Reading the interface of a minibinder against a MarR family regulator

The target, a MarR family transcriptional regulator from Pseudomonadota: MVSTNMPPYRVSLAGLLLAAREAVMAPIRPCLRDAGVTDQQWRVLRALSDEGALDLGSLAAHALLHPPSATRIIKDMADRGLIQRAVDPANKRRIILQLTEAGEDLVHDASPQIIDVLDSYAADLGTARLAALRRELQALIDIIGKEEARRN

The starting binder, 87 residues long: SNEYEDYLEALDPDTEDGKELIKIIKKLFDIHNKIFKNDAEPEEVPIFIEMLREMKDKVAELMDDPENKENLLEEIEEFIELLELLQ

Modelled complex:
């Protein structure tokens, strides 16, 4: 391949982000398989575990899901008894979702193995380097978001 | 956002069936948006379910493209089922 004005895809920004995500997730996938959930389902469980009860839109946003995917995934998880409607005592008319006891148990039981994997990344790369990487990724996300808002 | 844009682009706005399907898809987007932005009153949810059932029947009747029809009908049915679970 002859390089012109673009780097080879594998070392381009888009290619590196894809490859990095795959590398990070590969050791985690067996943990999720053992827990009986997909990556997308795990993100929903984590959003509710981390944030507490959330409305549908907030849940989709925190789980990094497109709304059509969020509809199907939430419905499937409710059918499995992992999430349920919550009542907001301050406003009983709000439709919000929370983990069931089964959902809480699943997060609790699966988390130690995933934490061990994440700890190994910190050990191998170095805590300072991992923190710097996270900061640069967040900065990239923020800068791109500002540019999209300006164009629109 | 307009997550149904691909369906809209495939429709002919100059035919009566195309005009009706465009209205249905735009209304589906509006209902979805109200639910996901927490803008729907609880009393509206049963009404939305009945509207979605009617819209599903119209899509089944009017849409010609079998792949788009199958996908859209499935999306509407999943949305109905989600709303029924939330009642």

The starting site combines nonpolar target side chains (L56, P68, I74, A78, I95) with charged ones (D55, R72, K75, R93). The binder meets it mainly through helix 4, the end of helix 2 and the turn into helix 3. All structures and binding effects here are computed, and only experiments could confirm them. Each candidate carries one or more swaps in the binder and is compared with the parent, the best design so far.

1. What happens with F36L/L82P? Binder F36, in helix 2, rests on target L56 and G57, while L82, in helix 4, lies against target L56, T71 and I74. Prediction: Computed binding goes down, and the candidate has no reliable docked position. Leucine offers less surface than phenylalanine, and proline tends to break helices, so either swap could be responsible.

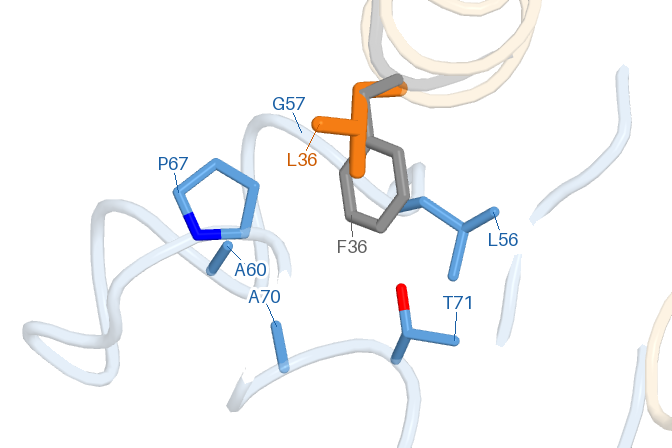
F36L overlaid on the earlier design's pose near target L56, G57 and P67, with the old side chain gray, the new one orange and target residues blue. In every panel, a dashed line is a polar contact in that particular model; only those that persist from model to model count as bonds in the text.

2. Does H32D make a difference? Binder H32, in helix 2, only grazes target P67 and T71. Prediction: Computed binding is essentially unchanged, and the parent stays. Aspartate brushes target P67 and P68, while binder F36 picks up target T71. Trading one marginal contact for another probably matters little.

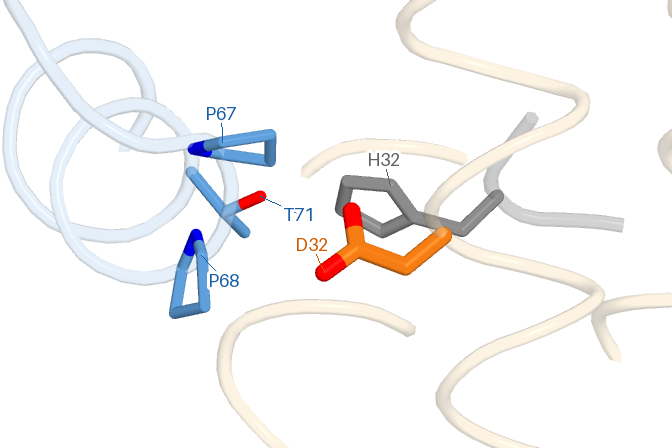
H32D beside target P67, P68 and T71.

3. What does L85F do? Binder L85, near the end of helix 4, touches target A78. Prediction: The swap is predicted to boost binding, and this candidate becomes the parent. The ring keeps A78, extends to target Q84 and L97, and its residue makes a backbone hydrogen bond to target R85. Binder N38 loses target D55, but covering strand surface beyond leucine's reach likely outweighs that.

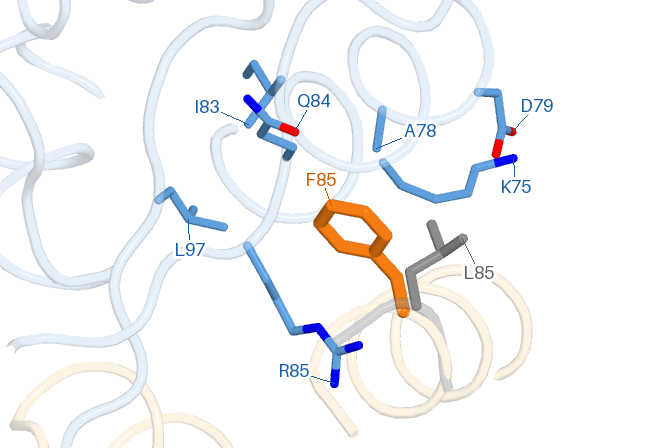
L85F with target A78, Q84, R85 and L97.

4. How does E9D/D39S/V45I/N71K fare? These binder residues sit in helix 1, a loop, helix 3 and helix 4, respectively, and none has a lasting target contact. Prediction: The candidate is predicted to bind more tightly, so all four swaps carry forward. Only I45 reaches the target, at I95. Binder N38 also regains target D55, and F85 adds target I83. Isoleucine's extra carbon plausibly closes a gap, although the gain belongs to the set.

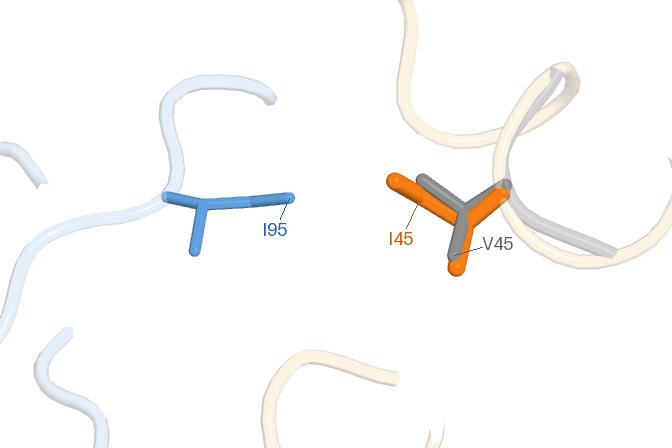
V45I next to target I95.

5. What follows from D9R/N38D/K58E/F85E? Binder D9 and K58 (helix 3) make no regular target contact, loop residue N38 leans on target D55, and F85 covers target A78, I83, Q84 and L97. Prediction: These swaps are predicted to destabilize the complex severely, and no dependable pose emerges. Likely liabilities are a charge on the largely nonpolar patch under position 85 and an acid beside target D55.

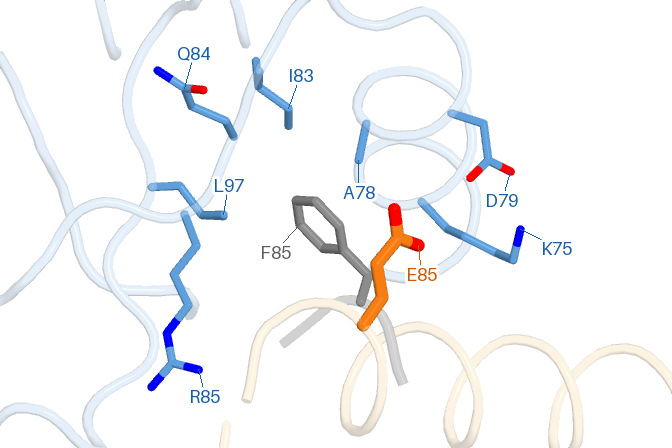
F85E with target A78, I83, Q84 and L97.

6. What about I45V/F85T? Binder I45 touches target I95, and F85 spans the patch from target A78 to L97. Prediction: Computed binding drops steeply, with the binder's placement left uncertain. Earlier parents docked with valine at 45, so suspicion falls on threonine, which is short, polar and less suited to helices. The swaps are not tested separately, however.

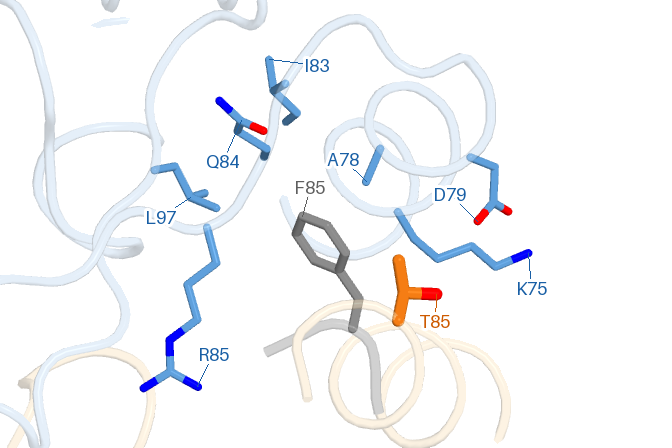
F85T near target A78, I83 and L97.

7. Where does I35V/F85Q lead? Binder I35, in helix 2, just brushes target L56, while F85 lies on target A78, I83, Q84 and L97. Prediction: The pair is predicted to diminish binding greatly, and no trustworthy arrangement is found. Glutamine is longer than threonine and uncharged, but its amide is probably a poor substitute for a broad nonpolar ring. Valine may contribute too.

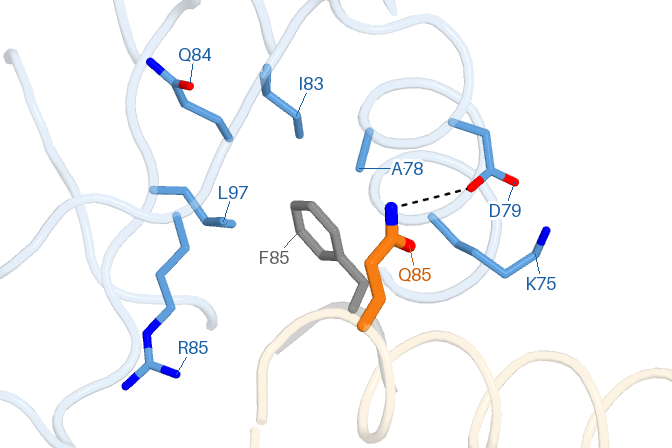
F85Q alongside target A78, Q84 and L97.

8. How does helix 4 respond to E78I/E81L/F85H/L86V? Binder E78 rests on target R72, E81 forms a salt bridge with target K75, and F85 occupies its patch. Binder L86 touches target I95 and hydrogen-bonds through its backbone to target R85. Prediction: The candidate is predicted to bind far more weakly. I78 meets target R72 and K75, L81 touches K75 without a salt bridge, and V86 keeps leucine's contacts. H85 merely skims target A78, and binder E41 loses its bridge to target R93. The smaller, more polar ring seems unable to hold the patch, though the lost charge pairs may also count.

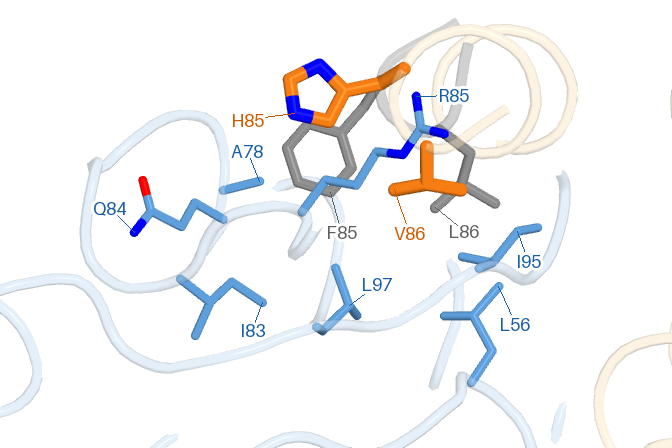
L86V and F85H with target A78, R85, I95 and L97.

9. What is the effect of F36H alone? In this parent, binder F36 nestles among target L56, A60, P67, A70 and T71. Prediction: This single swap is predicted to destabilize the complex strongly. Histidine retains L56 and P67 and forms hydrogen bonds with target T71 and the backbones of G57 and P67, but it lets go of A60 and A70. Those bonds apparently cannot repay the lost nonpolar packing and the cost of taking a polar ring out of water.

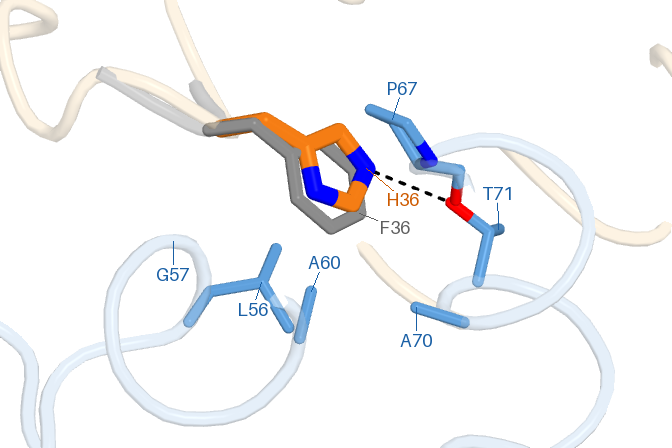
F36H among target L56, G57, A60, P67, A70 and T71.

10. Does I35M/F79Y shift anything? Binder I35 lightly touches target L56, and F79, in helix 4, sits against target T71. Prediction: Computed binding holds about level, so neither swap is kept. Methionine settles more fully on L56, and tyrosine maintains the T71 contact. Both positions seem to tolerate a similar side chain without profiting from it.

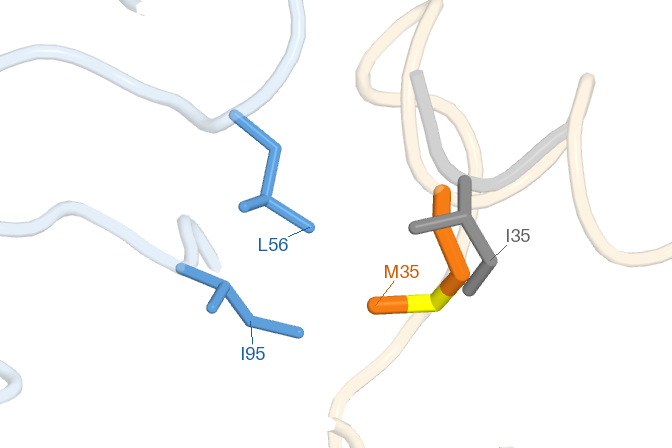
I35M near target L56 and I95.

11. What comes of F36L/E41L? Binder F36 fills the pocket lined by target L56, A60, P67, A70 and T71, and loop residue E41 pairs with target R93. Prediction: Computed binding falls sharply. L36 reaches only L56 and P67, and L41 hardly meets R93. Leucine is nonpolar but appears too small for the pocket, and the missing salt bridge may add to the loss.

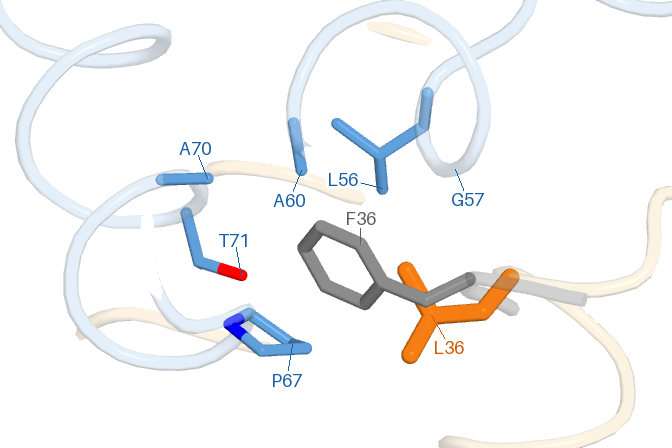
F36L with target L56, A60, P67, A70 and T71.

12. How does N38D/L86G compare? Binder N38 lies against target D55, while L86 contacts target I95 and makes its backbone bond to target R85. Prediction: The candidate is predicted to bind more weakly. Glycine preserves the backbone bond but gives up I95, and D38 puts a negative charge near target D55. Binder E41 and E43 both lose their salt bridges to target R93. Repulsion, lost packing and a more flexible helix end could each play a part.

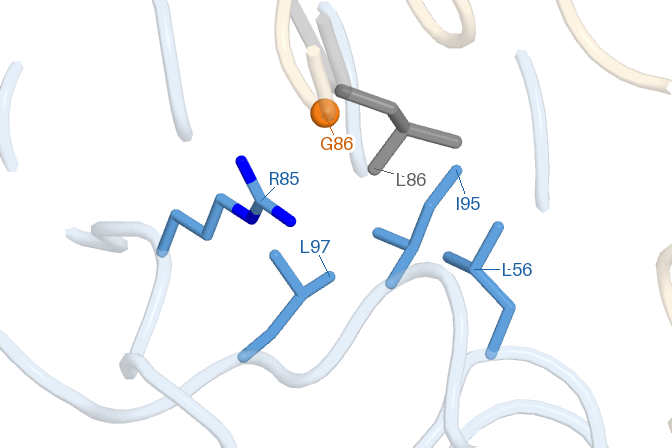
L86G beside target L56, R85, I95 and L97.

13. What happens when E81K reverses a charge? Binder E81 both rests on target K75 and forms a salt bridge with it. Prediction: No appreciable change in binding is predicted, and the parent is retained. Lysine still lies along K75, without the bridge. That charge pair evidently adds little, perhaps because water competes for it.

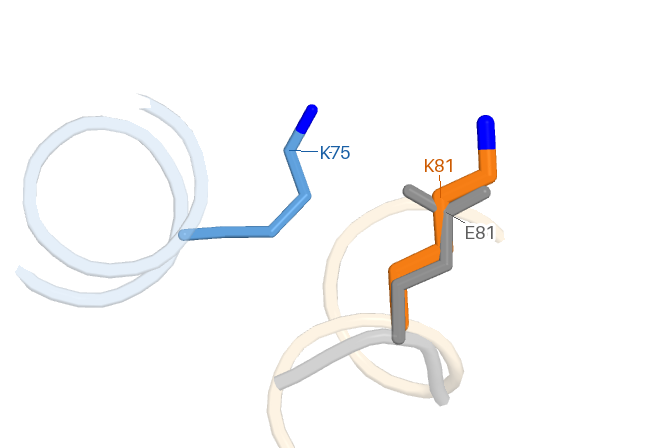
E81K next to target K75.

14. Does I45L/F79Y move the balance? Binder I45 meets target I95, and F79 meets target T71. Prediction: The candidate is predicted to bind about as tightly as the parent, which remains in place. Both contacts survive, and binder I35 comes to rest on target L56. Leucine and isoleucine are the same size and probably do the same job here.

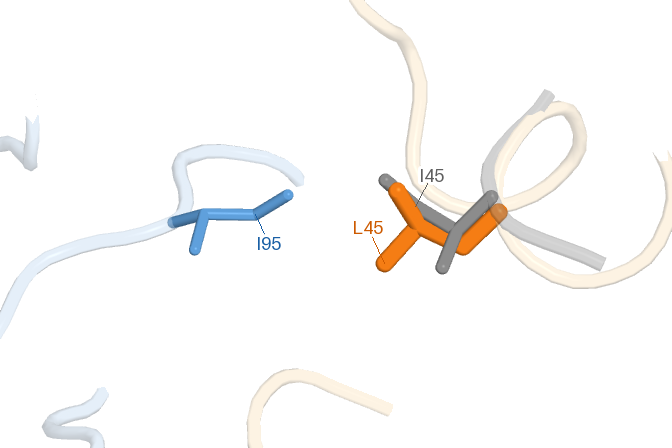
I45L against target I95.

15. What results from F36L/E78K? Binder F36 sits in its pocket between target L56 and T71, and E78 leans on target R72. Prediction: The swaps are predicted to diminish binding substantially. K78 forms salt bridges with target D76 and D79, but L36 again holds only target L56 and P67. Binder I45 also loses target I95, and F85 loses target I83. The underfilled pocket is a likely cause, though lysine could be shifting the binder as well.

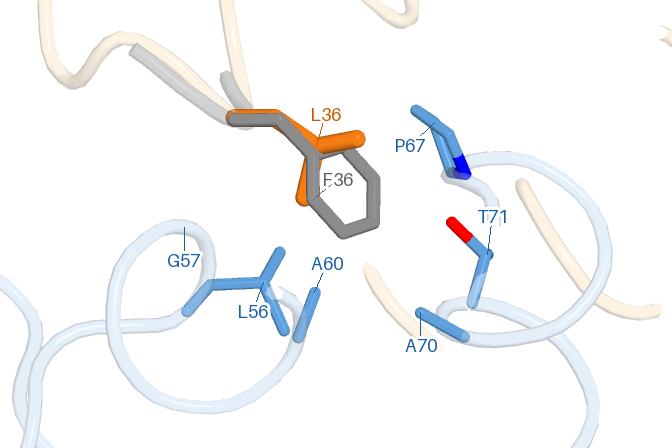
F36L amid target L56, A60, P67 and A70.

16. What does E43Q/L86Y bring? Binder E43, in helix 3, forms a salt bridge with target R93, while L86 touches target I95 and bonds to target R85. Prediction: Computed binding goes down. Tyrosine spreads over target L56, I95 and L97 and hydrogen-bonds to the I95 backbone, but the R85 bond disappears. Q43 scarcely reaches R93, and binder I45 and E78 lose target I95 and R72, respectively. The lost charge pair or displacement by the bulky ring may cancel the added packing.

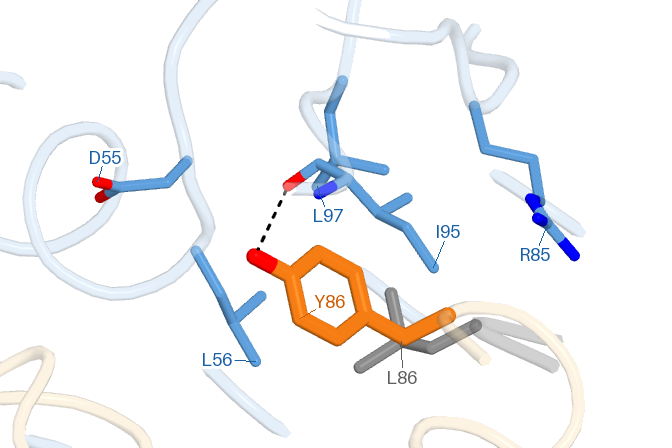
L86Y with target L56, R85, I95 and L97.

17. How does A40P/E78D turn out? Binder A40, in the loop before helix 3, has no persistent target contact, and E78 lies on target R72. Prediction: The pair is predicted to stabilize the complex, and both swaps enter the parent. The shorter D78 packs against target K75 and forms a salt bridge with it. P40 grazes target I95, while binder N38 leaves target D55. Proline may stiffen the loop and aspartate may place its charge better, but their effects cannot be separated.

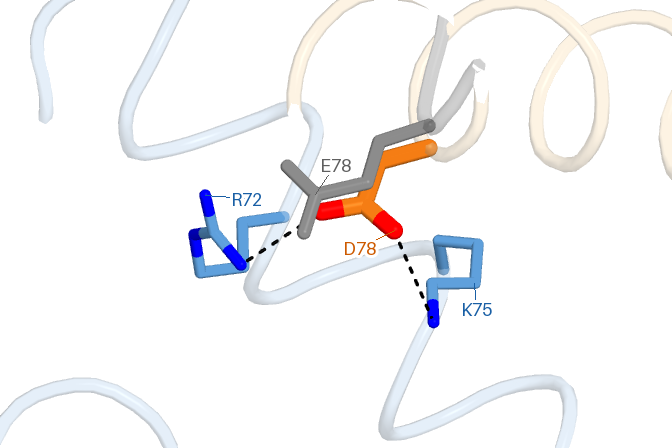
E78D with target R72 and K75.

18. What changes with H32Y/N68A? Binder H32 now rests on target P67 and hydrogen-bonds to target T71, whereas N68, in helix 4, makes no sustained target contact. Prediction: Computed binding goes up, making this the new parent. Tyrosine gives up the hydrogen bond but covers target P67 and P68, and binder F29 joins it on P68. Aromatic rings stack well on proline, which may explain the gain. A68 stays clear of the target but could help by favoring the helix.

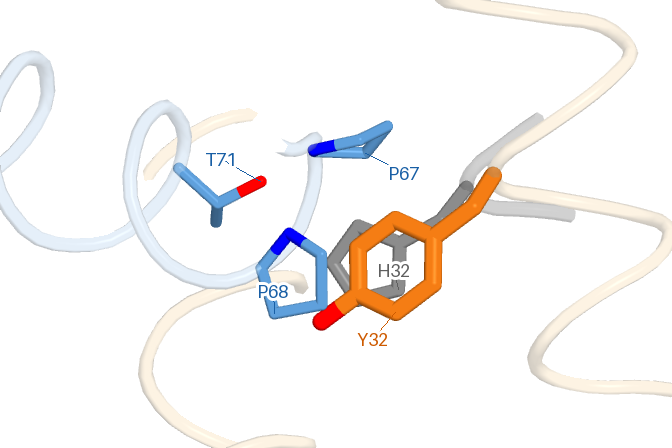
H32Y alongside target P67, P68 and T71.

19. What is the outcome of F36L/I45L/E75P/F85P? Binder F36 contacts target L56, G57, A60, P67 and A70, and I45 touches target I95. In helix 4, E75 brushes target P68, and F85 covers target A78, I83, Q84 and L97. Prediction: The candidate is predicted to bind much more weakly, with no credible docking. Two interface rings vanish and helix 4 takes two prolines, probably harming both packing and fold. I45L, tolerated earlier, is the least likely culprit.

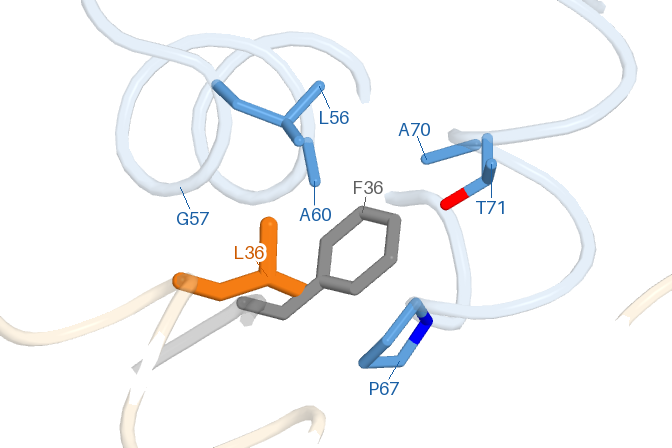
F36L near target L56, G57, A60, P67 and A70.

The best design is candidate 18, which carries E9D/H32Y/D39S/A40P/V45I/N68A/N71K/E78D/L85F. It has a confidently modelled interface and is predicted to bind far more tightly than the starting binder.

Its sequence: SNEYEDYLDALDPDTEDGKELIKIIKKLFDIYNKIFKNSPEPEEIPIFIEMLREMKDKVAELMDDPEAKEKLLEEIEDFIELLEFLQ

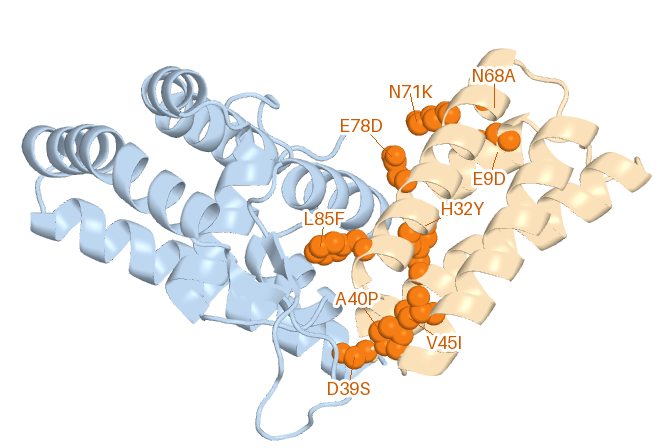
The final complex, with the target pale blue, the binder pale orange and side chains that differ from the start shown as orange spheres.

For this target, the predictions favor large nonpolar rings at two binder positions. F36 fills the pocket around target L56, A60, P67 and A70, and F85 covers target A78, I83, Q84 and L97. Each has support from a single swap. Around them, the favored design places F29 and Y32 on the target prolines, F79 on target T71, and L82 against target L56, T71 and I74. Isoleucine or leucine suits position 45 beside target I95, and L86 combines packing on I95 with a backbone bond to target R85.

Among the charges, the predictions favor keeping binder E41 and E43 by target R93, although that evidence comes only from combined swaps. Binder D78 lies against target K75, but its salt bridge does not persist in the final model, and the charge at 81 seems dispensable.

The predictions argue against smaller or polar residues at binder positions 36 and 85 and, less directly, against prolines in helix 4, an acid at 38, and glycine or tyrosine at 86. Extra hydrogen bonds or salt bridges do not rescue predicted binding in the candidates that leave the pocket at position 36 underfilled.